Designing a nanobody against a bacterial FlgD/Vpr Ig-like domain-containing protein

The starting design is a nanobody that lays its CDR3 loop along a strand of the target, a bacterial FlgD/Vpr Ig-like domain-containing protein, and covers a neighbouring hydrophobic patch.

Target sequence: MKNYPNPFNPSTTISYTLPEASTVRLTIYNILGQQVRTLINNRQAAGIHAVQWDGHDDAGRSVASGLYFYRLTAGEFTQTQKMLLLK

Starting nanobody: QVQLVESGGGSVQAGGSLRLSCAASGSISSLDVVGWFRQAPGKEREGVAALVVENGATYYADSVKGRFTVSLDNAKNTVYLQMNSLKPEDTALYYCAALIFGKPEPRGDDGGYYWGQGTQVTVSA

Numbering is sequential along each chain, with no antibody scheme. In CDR3, G102, E105 and R107 form backbone-to-backbone hydrogen bonds with target T80, T78 and E76, while binder F101 rests against target F69, T80, Q81 and K82. Binder V33, A50 and Y59 gather around target I31, and binder E54 forms a salt bridge with target K82. All structures and binding outcomes here are predictions, untested by experiment.

1. What does K103R do in CDR3? Result: The modelled interface is essentially unchanged, so the start remains the working design. Lysine and arginine are both positive, and both only graze target T78 and Q79. Binder P104 loses its packing against target Q79 at no evident cost.

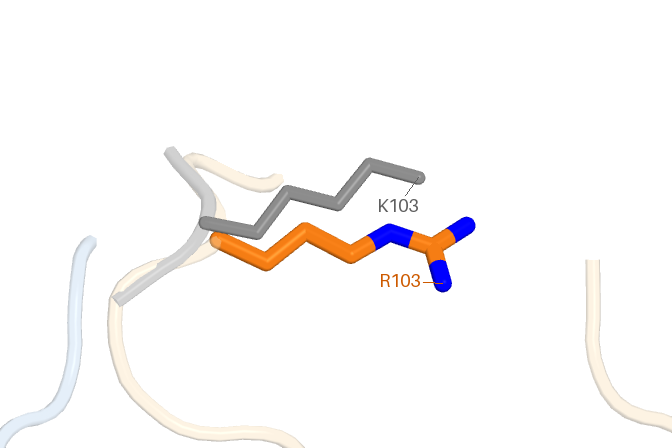
K103R is shown with the old side chain gray and the new one orange; target residues, blue in close-ups, are too distant to appear here. Each close-up shows one of several predicted models, with close polar atoms joined by dashes; the discussion ignores those that don't recur across predictions.

2. How does G112N fare in CDR3? Result: It underperforms badly in silico. Glycine only brushes target R71, yet the variant has no reliable pose. The loop may need glycine's small size or backbone freedom here.

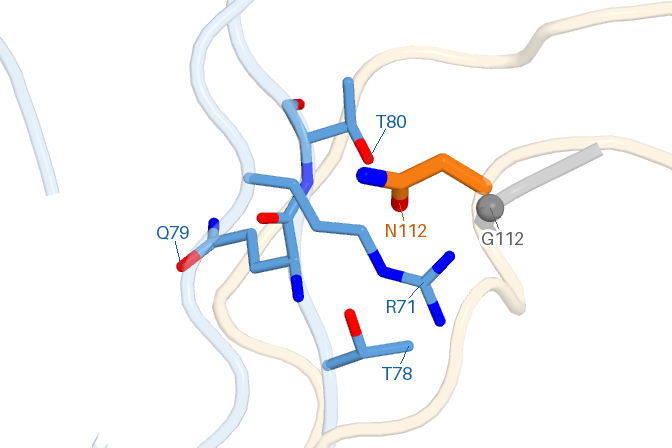
G112N is overlaid on the earlier pose beside target R71, T78, Q79 and T80.

3. What happens with P104I in CDR3? Result: The modelled interface improves, and this becomes the working design. Proline packs against target Q79, whereas isoleucine also reaches target F77. Its branched hydrocarbon probably helps by covering part of that aromatic ring.

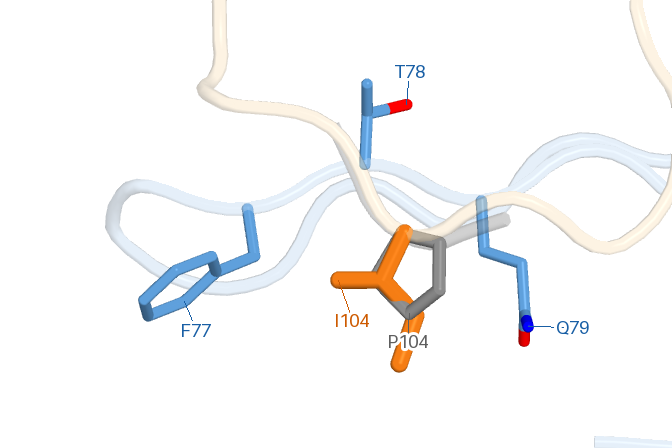
P104I appears with target F77, T78 and Q79.

4. What about A50W in CDR2? Result: The variant is predicted to bind much worse. Alanine sits against target I31, and with tryptophan no dependable complex emerges. A snug space for a methyl group may have no room for two fused rings.

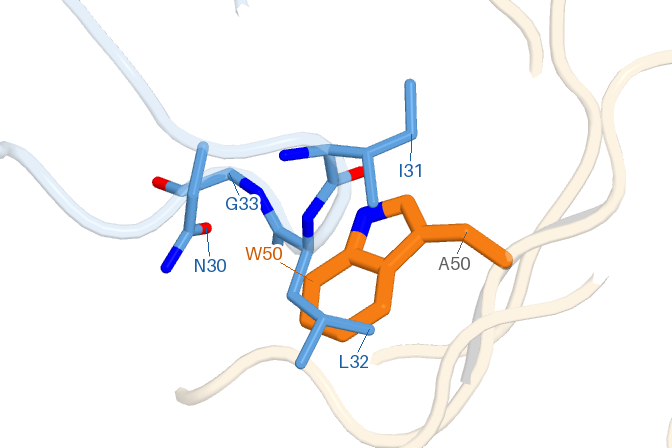
A50W is placed on the earlier pose near target N30, I31, L32 and G33.

5. How do Y59E in CDR2 and I104T and P106L in CDR3 combine? Result: The modelled interface deteriorates. Glutamate keeps tyrosine's contact with target I31 and adds L32. Threonine still meets target F77 but trades packing on Q79 for a hydrogen bond, and leucine gains F77 where proline skimmed target E76 and T78. Elsewhere, binder V52 gains packing while V33, F37 and R107 lose some. Placing a charge against hydrophobic residues may be costly, but no substitution is isolated.

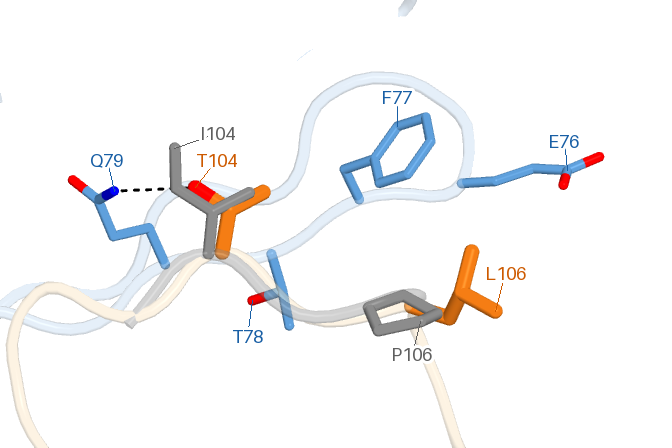
I104T and P106L are drawn with target E76, F77, T78 and Q79.

6. What follows from L99F and Y113K in CDR3? Result: The pair underperforms by a wide margin in silico. Both original residues lean on target F69, and the variant cannot be placed with confidence. A bulkier ring, a new charge or both could upset that hydrophobic cluster.

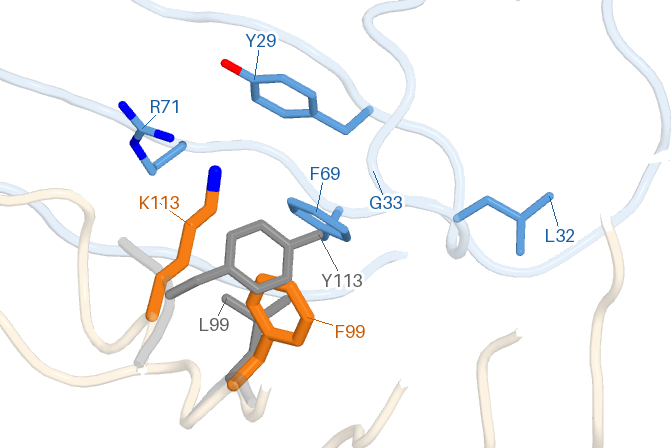
L99F and Y113K are overlaid on the earlier pose near target Y29, L32, F69 and R71.

7. What does G111D bring to CDR3? Result: It is predicted to bind better and joins the working design. The backbone hydrogen bond to target R71 persists, while binder F37 loses packing on target G33. Aspartate's negative charge may complement the arginine, although this model shows no salt bridge between them.

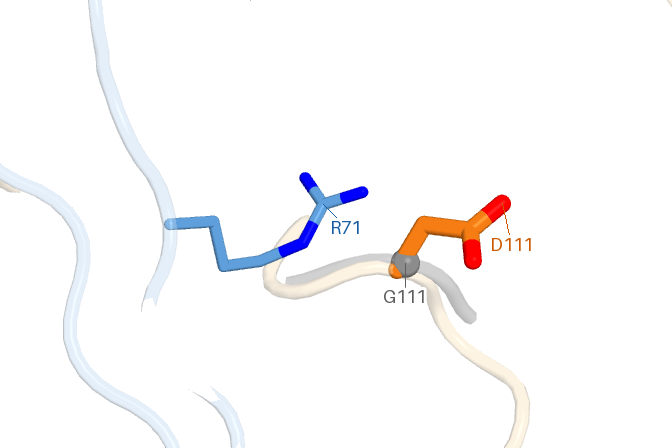
G111D is shown beside target R71.

8. And D111W at the same position? Result: This variant underperforms in silico, so aspartate stays. The backbone bond to target R71 survives, suggesting that the cost lies in the lost charge or added bulk.

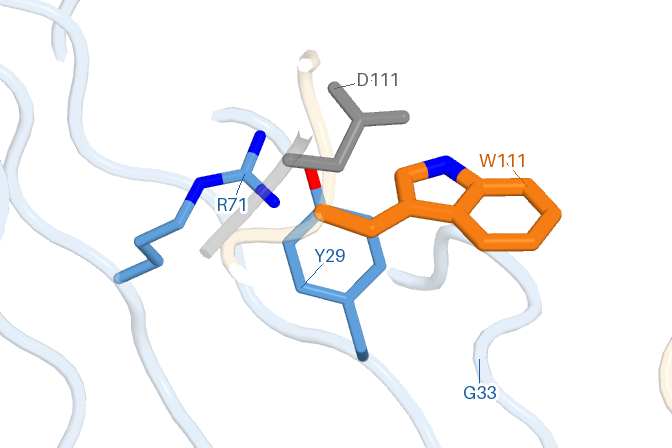
D111W appears with target Y29, G33 and R71.

9. How does CDR3 respond to F101W? Result: The modelled interface deteriorates sharply. Phenylalanine lies against target F69, T80, Q81 and K82, while the variant finds no convincing pose. Tryptophan is also aromatic, and the contacts do not explain the drop.

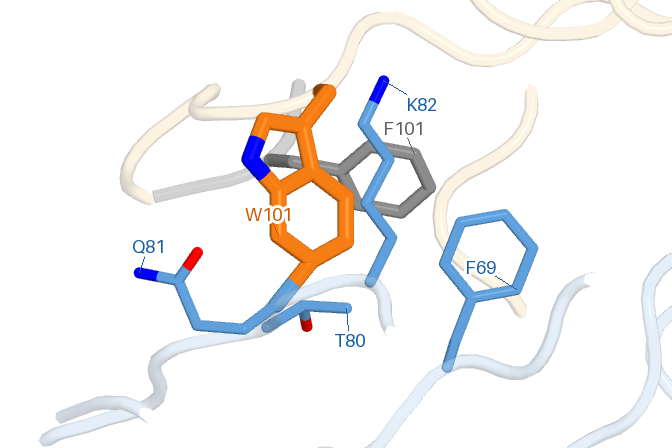
F101W is drawn with target F69, T80, Q81 and K82.

10. What about F101Q? Result: Predicted binding is far worse. The pose becomes uncertain, plausibly because a flexible, polar amide cannot replace a ring against target F69 and the hydrocarbon stem of target K82.

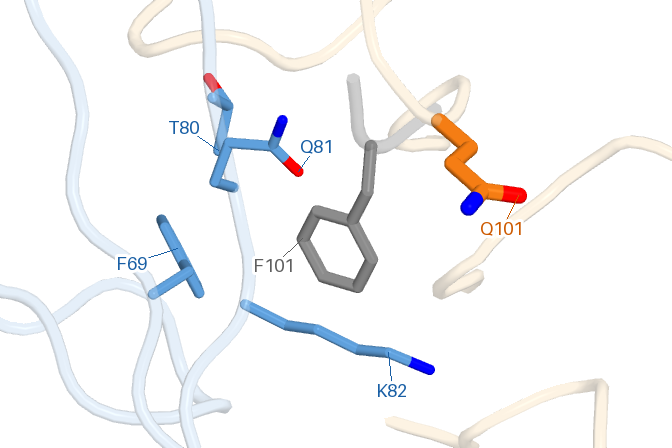
F101Q is laid onto the earlier pose beside target F69, T80, Q81 and K82.

11. What do F101W, G102S and D111E do together? Result: They underperform heavily in silico, leaving no trustworthy pose. Besides altering the ring at binder 101, they change residues whose backbones bond to target Q79 and T80 (glycine) and target R71 (aspartate). Serine might restrict the loop, but the effects cannot be separated.

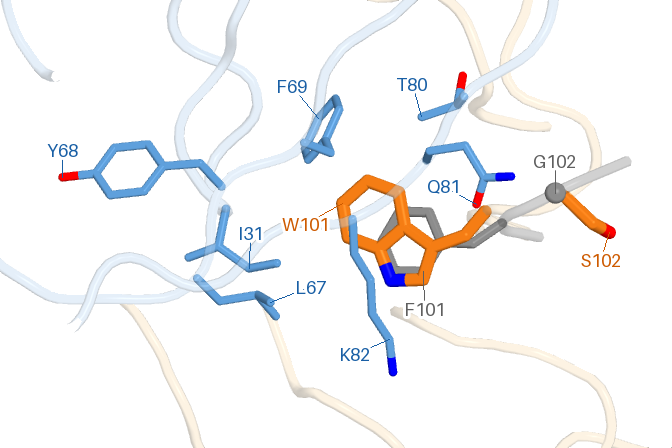
F101W and G102S are overlaid on the earlier pose near target I31, F69, T80 and K82.

12. What is the effect of R107G in CDR3? Result: The variant is predicted to bind much worse, and its placement is unresolved. Arginine packs against target T73, E76 and F77 and hydrogen-bonds to the backbones of target G75 and E76. Glycine removes that long side chain and probably loosens the loop.

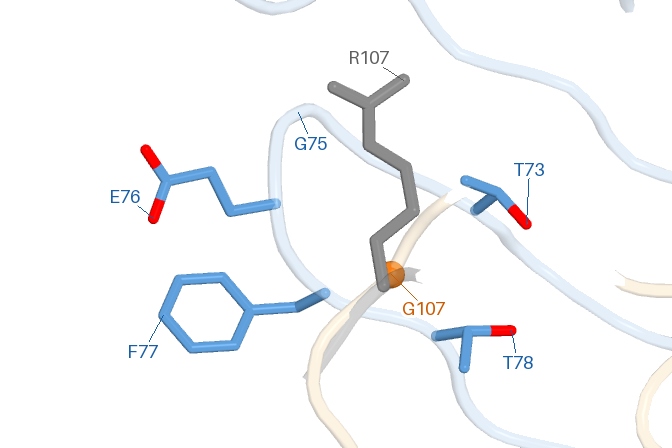
R107G is shown with target T73, G75, E76, F77 and T78.

13. How does F101Y compare? Result: The modelled interface deteriorates greatly. Tyrosine keeps packing on target K82 but loses F69, T80 and Q81, while binder Y113 picks up target F69. The added hydroxyl may be hard to accommodate, displacing the ring.

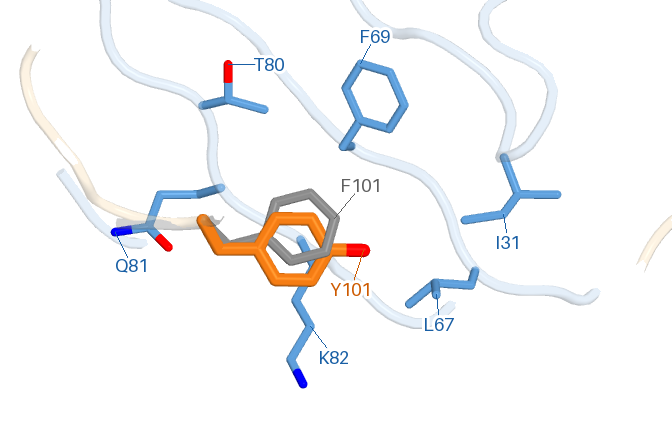
F101Y appears among target I31, L67, F69, T80, Q81 and K82.

14. What comes of pairing F101W with K103R? Result: The pair falls far behind the working design in silico. Lysine only skims target T78, Q79 and T80, and exchanging it for arginine leaves the tryptophan variant still without a reliable pose.

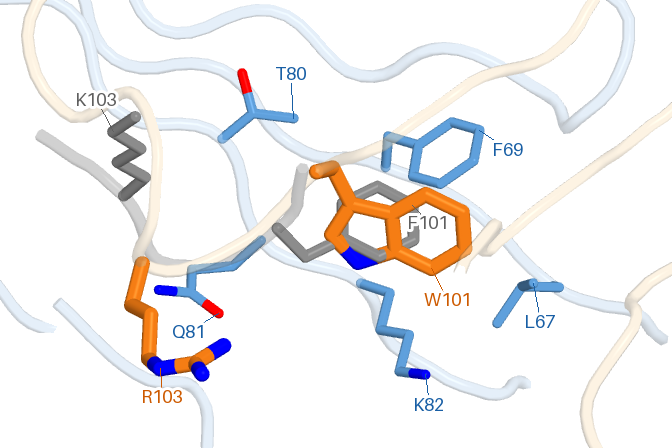
F101W and K103R are drawn with target L67, F69, T80, Q81 and K82.

15. What about I104P with Y113F? Result: Predicted binding is much worse, with no clear docking arrangement. Proline undoes the substitution that reached target F77, while phenylalanine removes the hydroxyl from a residue lightly touching target G33, F69 and R71. The reversion probably contributes, but each one's share is unknown.

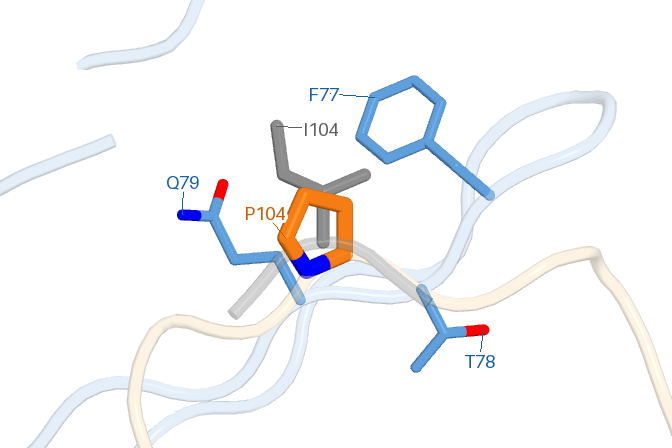
I104P is shown beside target F77, T78 and Q79.

16. How do F101W, K103R and E105R fare together? Result: The variant outperforms the working design in silico and replaces it. Tryptophan keeps phenylalanine's contacts and adds target I31, which binder V33 gives up, and binder Y113 settles against target F69. Binder R103 stays peripheral, and R105 retains the backbone bond to target T78. Only E105R separates this from variant 14, so it makes the difference in this background. Reversing the charge might suit nearby target E76, though no new salt bridge supports that idea.

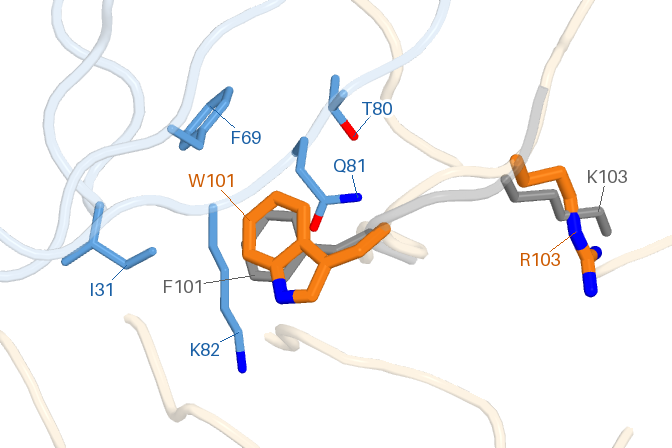
F101W and K103R appear with target I31, F69, T80, Q81 and K82.

17. What happens with E54N in CDR2 and D111G in CDR3? Result: The modelled interface improves, and both enter the working design. Beforehand, binder E54 forms a salt bridge with target K82, and D111 has by now formed one with target R71. Afterwards, asparagine makes no consistent contact and glycine only brushes R71. Binder Y59 and R107 also lose packing on target L32 and F77, respectively. These losses do not explain the gain.

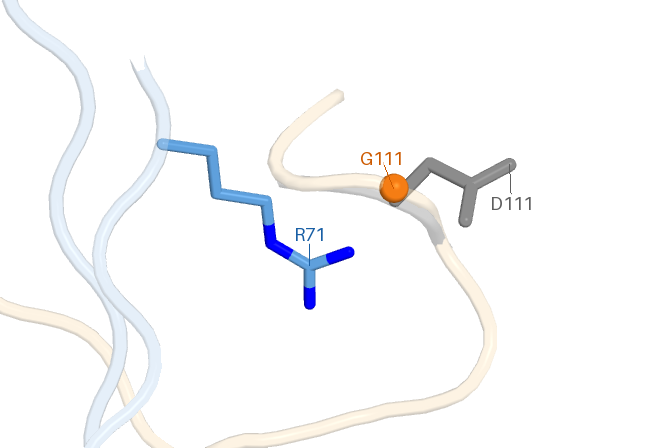
D111G is drawn beside target R71.

18. What do W101F, R105E and P106R do in CDR3? Result: The variant is predicted to bind far worse. Phenylalanine loses target I31, glutamate keeps the backbone bond to target T78, and arginine packs on target F77 where proline grazed E76 and T78. Binder F37 regains target G33, but binder R107 loses its bond to target G75. Undoing part of variant 16 may be responsible, as may the new arginine.

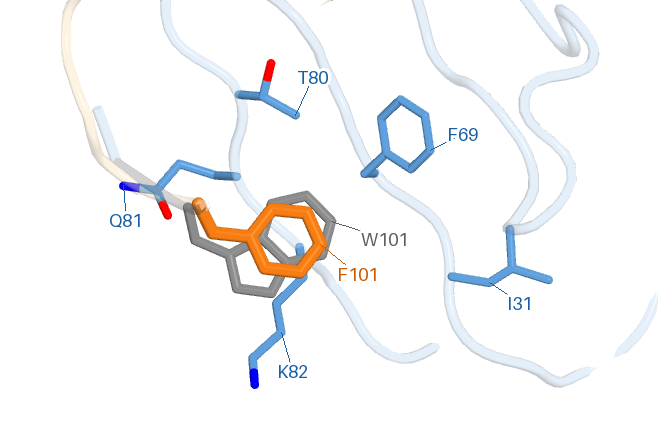
W101F is shown with target I31, F69, T80, Q81 and K82.

The best design overall is variant 17, which differs from the start by E54N, F101W, K103R, P104I and E105R. It has a confidently modelled interface and is predicted to bind far better than the start.

Final nanobody: QVQLVESGGGSVQAGGSLRLSCAASGSISSLDVVGWFRQAPGKEREGVAALVVNNGATYYADSVKGRFTVSLDNAKNTVYLQMNSLKPEDTALYYCAALIWGRIRPRGDDGGYYWGQGTQVTVSA

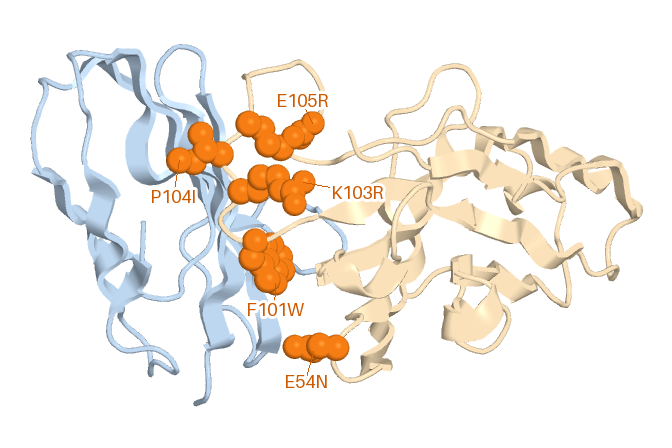
The final complex shows the target in pale blue and the binder in pale orange, with side chains that differ from the start as orange spheres.

Against this target, the predictions favor a CDR3 whose backbone at 102, 105 and 107 pairs with target T80, T78 and E76. They favor hydrophobic cover alongside it: binder L99 and Y113 on target F69, I104 on target F77, and a small A50 with Y59 on target I31. Binder 101 suits an aromatic ring, with tryptophan succeeding only in the company of R103 and R105. Arginine is preferred over glycine at 107, while the salt bridges to target K82 and R71 appear dispensable when removed together.

The predictions discourage glutamine or tyrosine at binder 101, tryptophan at 50 or 111, and asparagine in place of G112. They also favor judging substitutions in combination, since a ring that fares poorly alone can suit this surface once its neighbours change.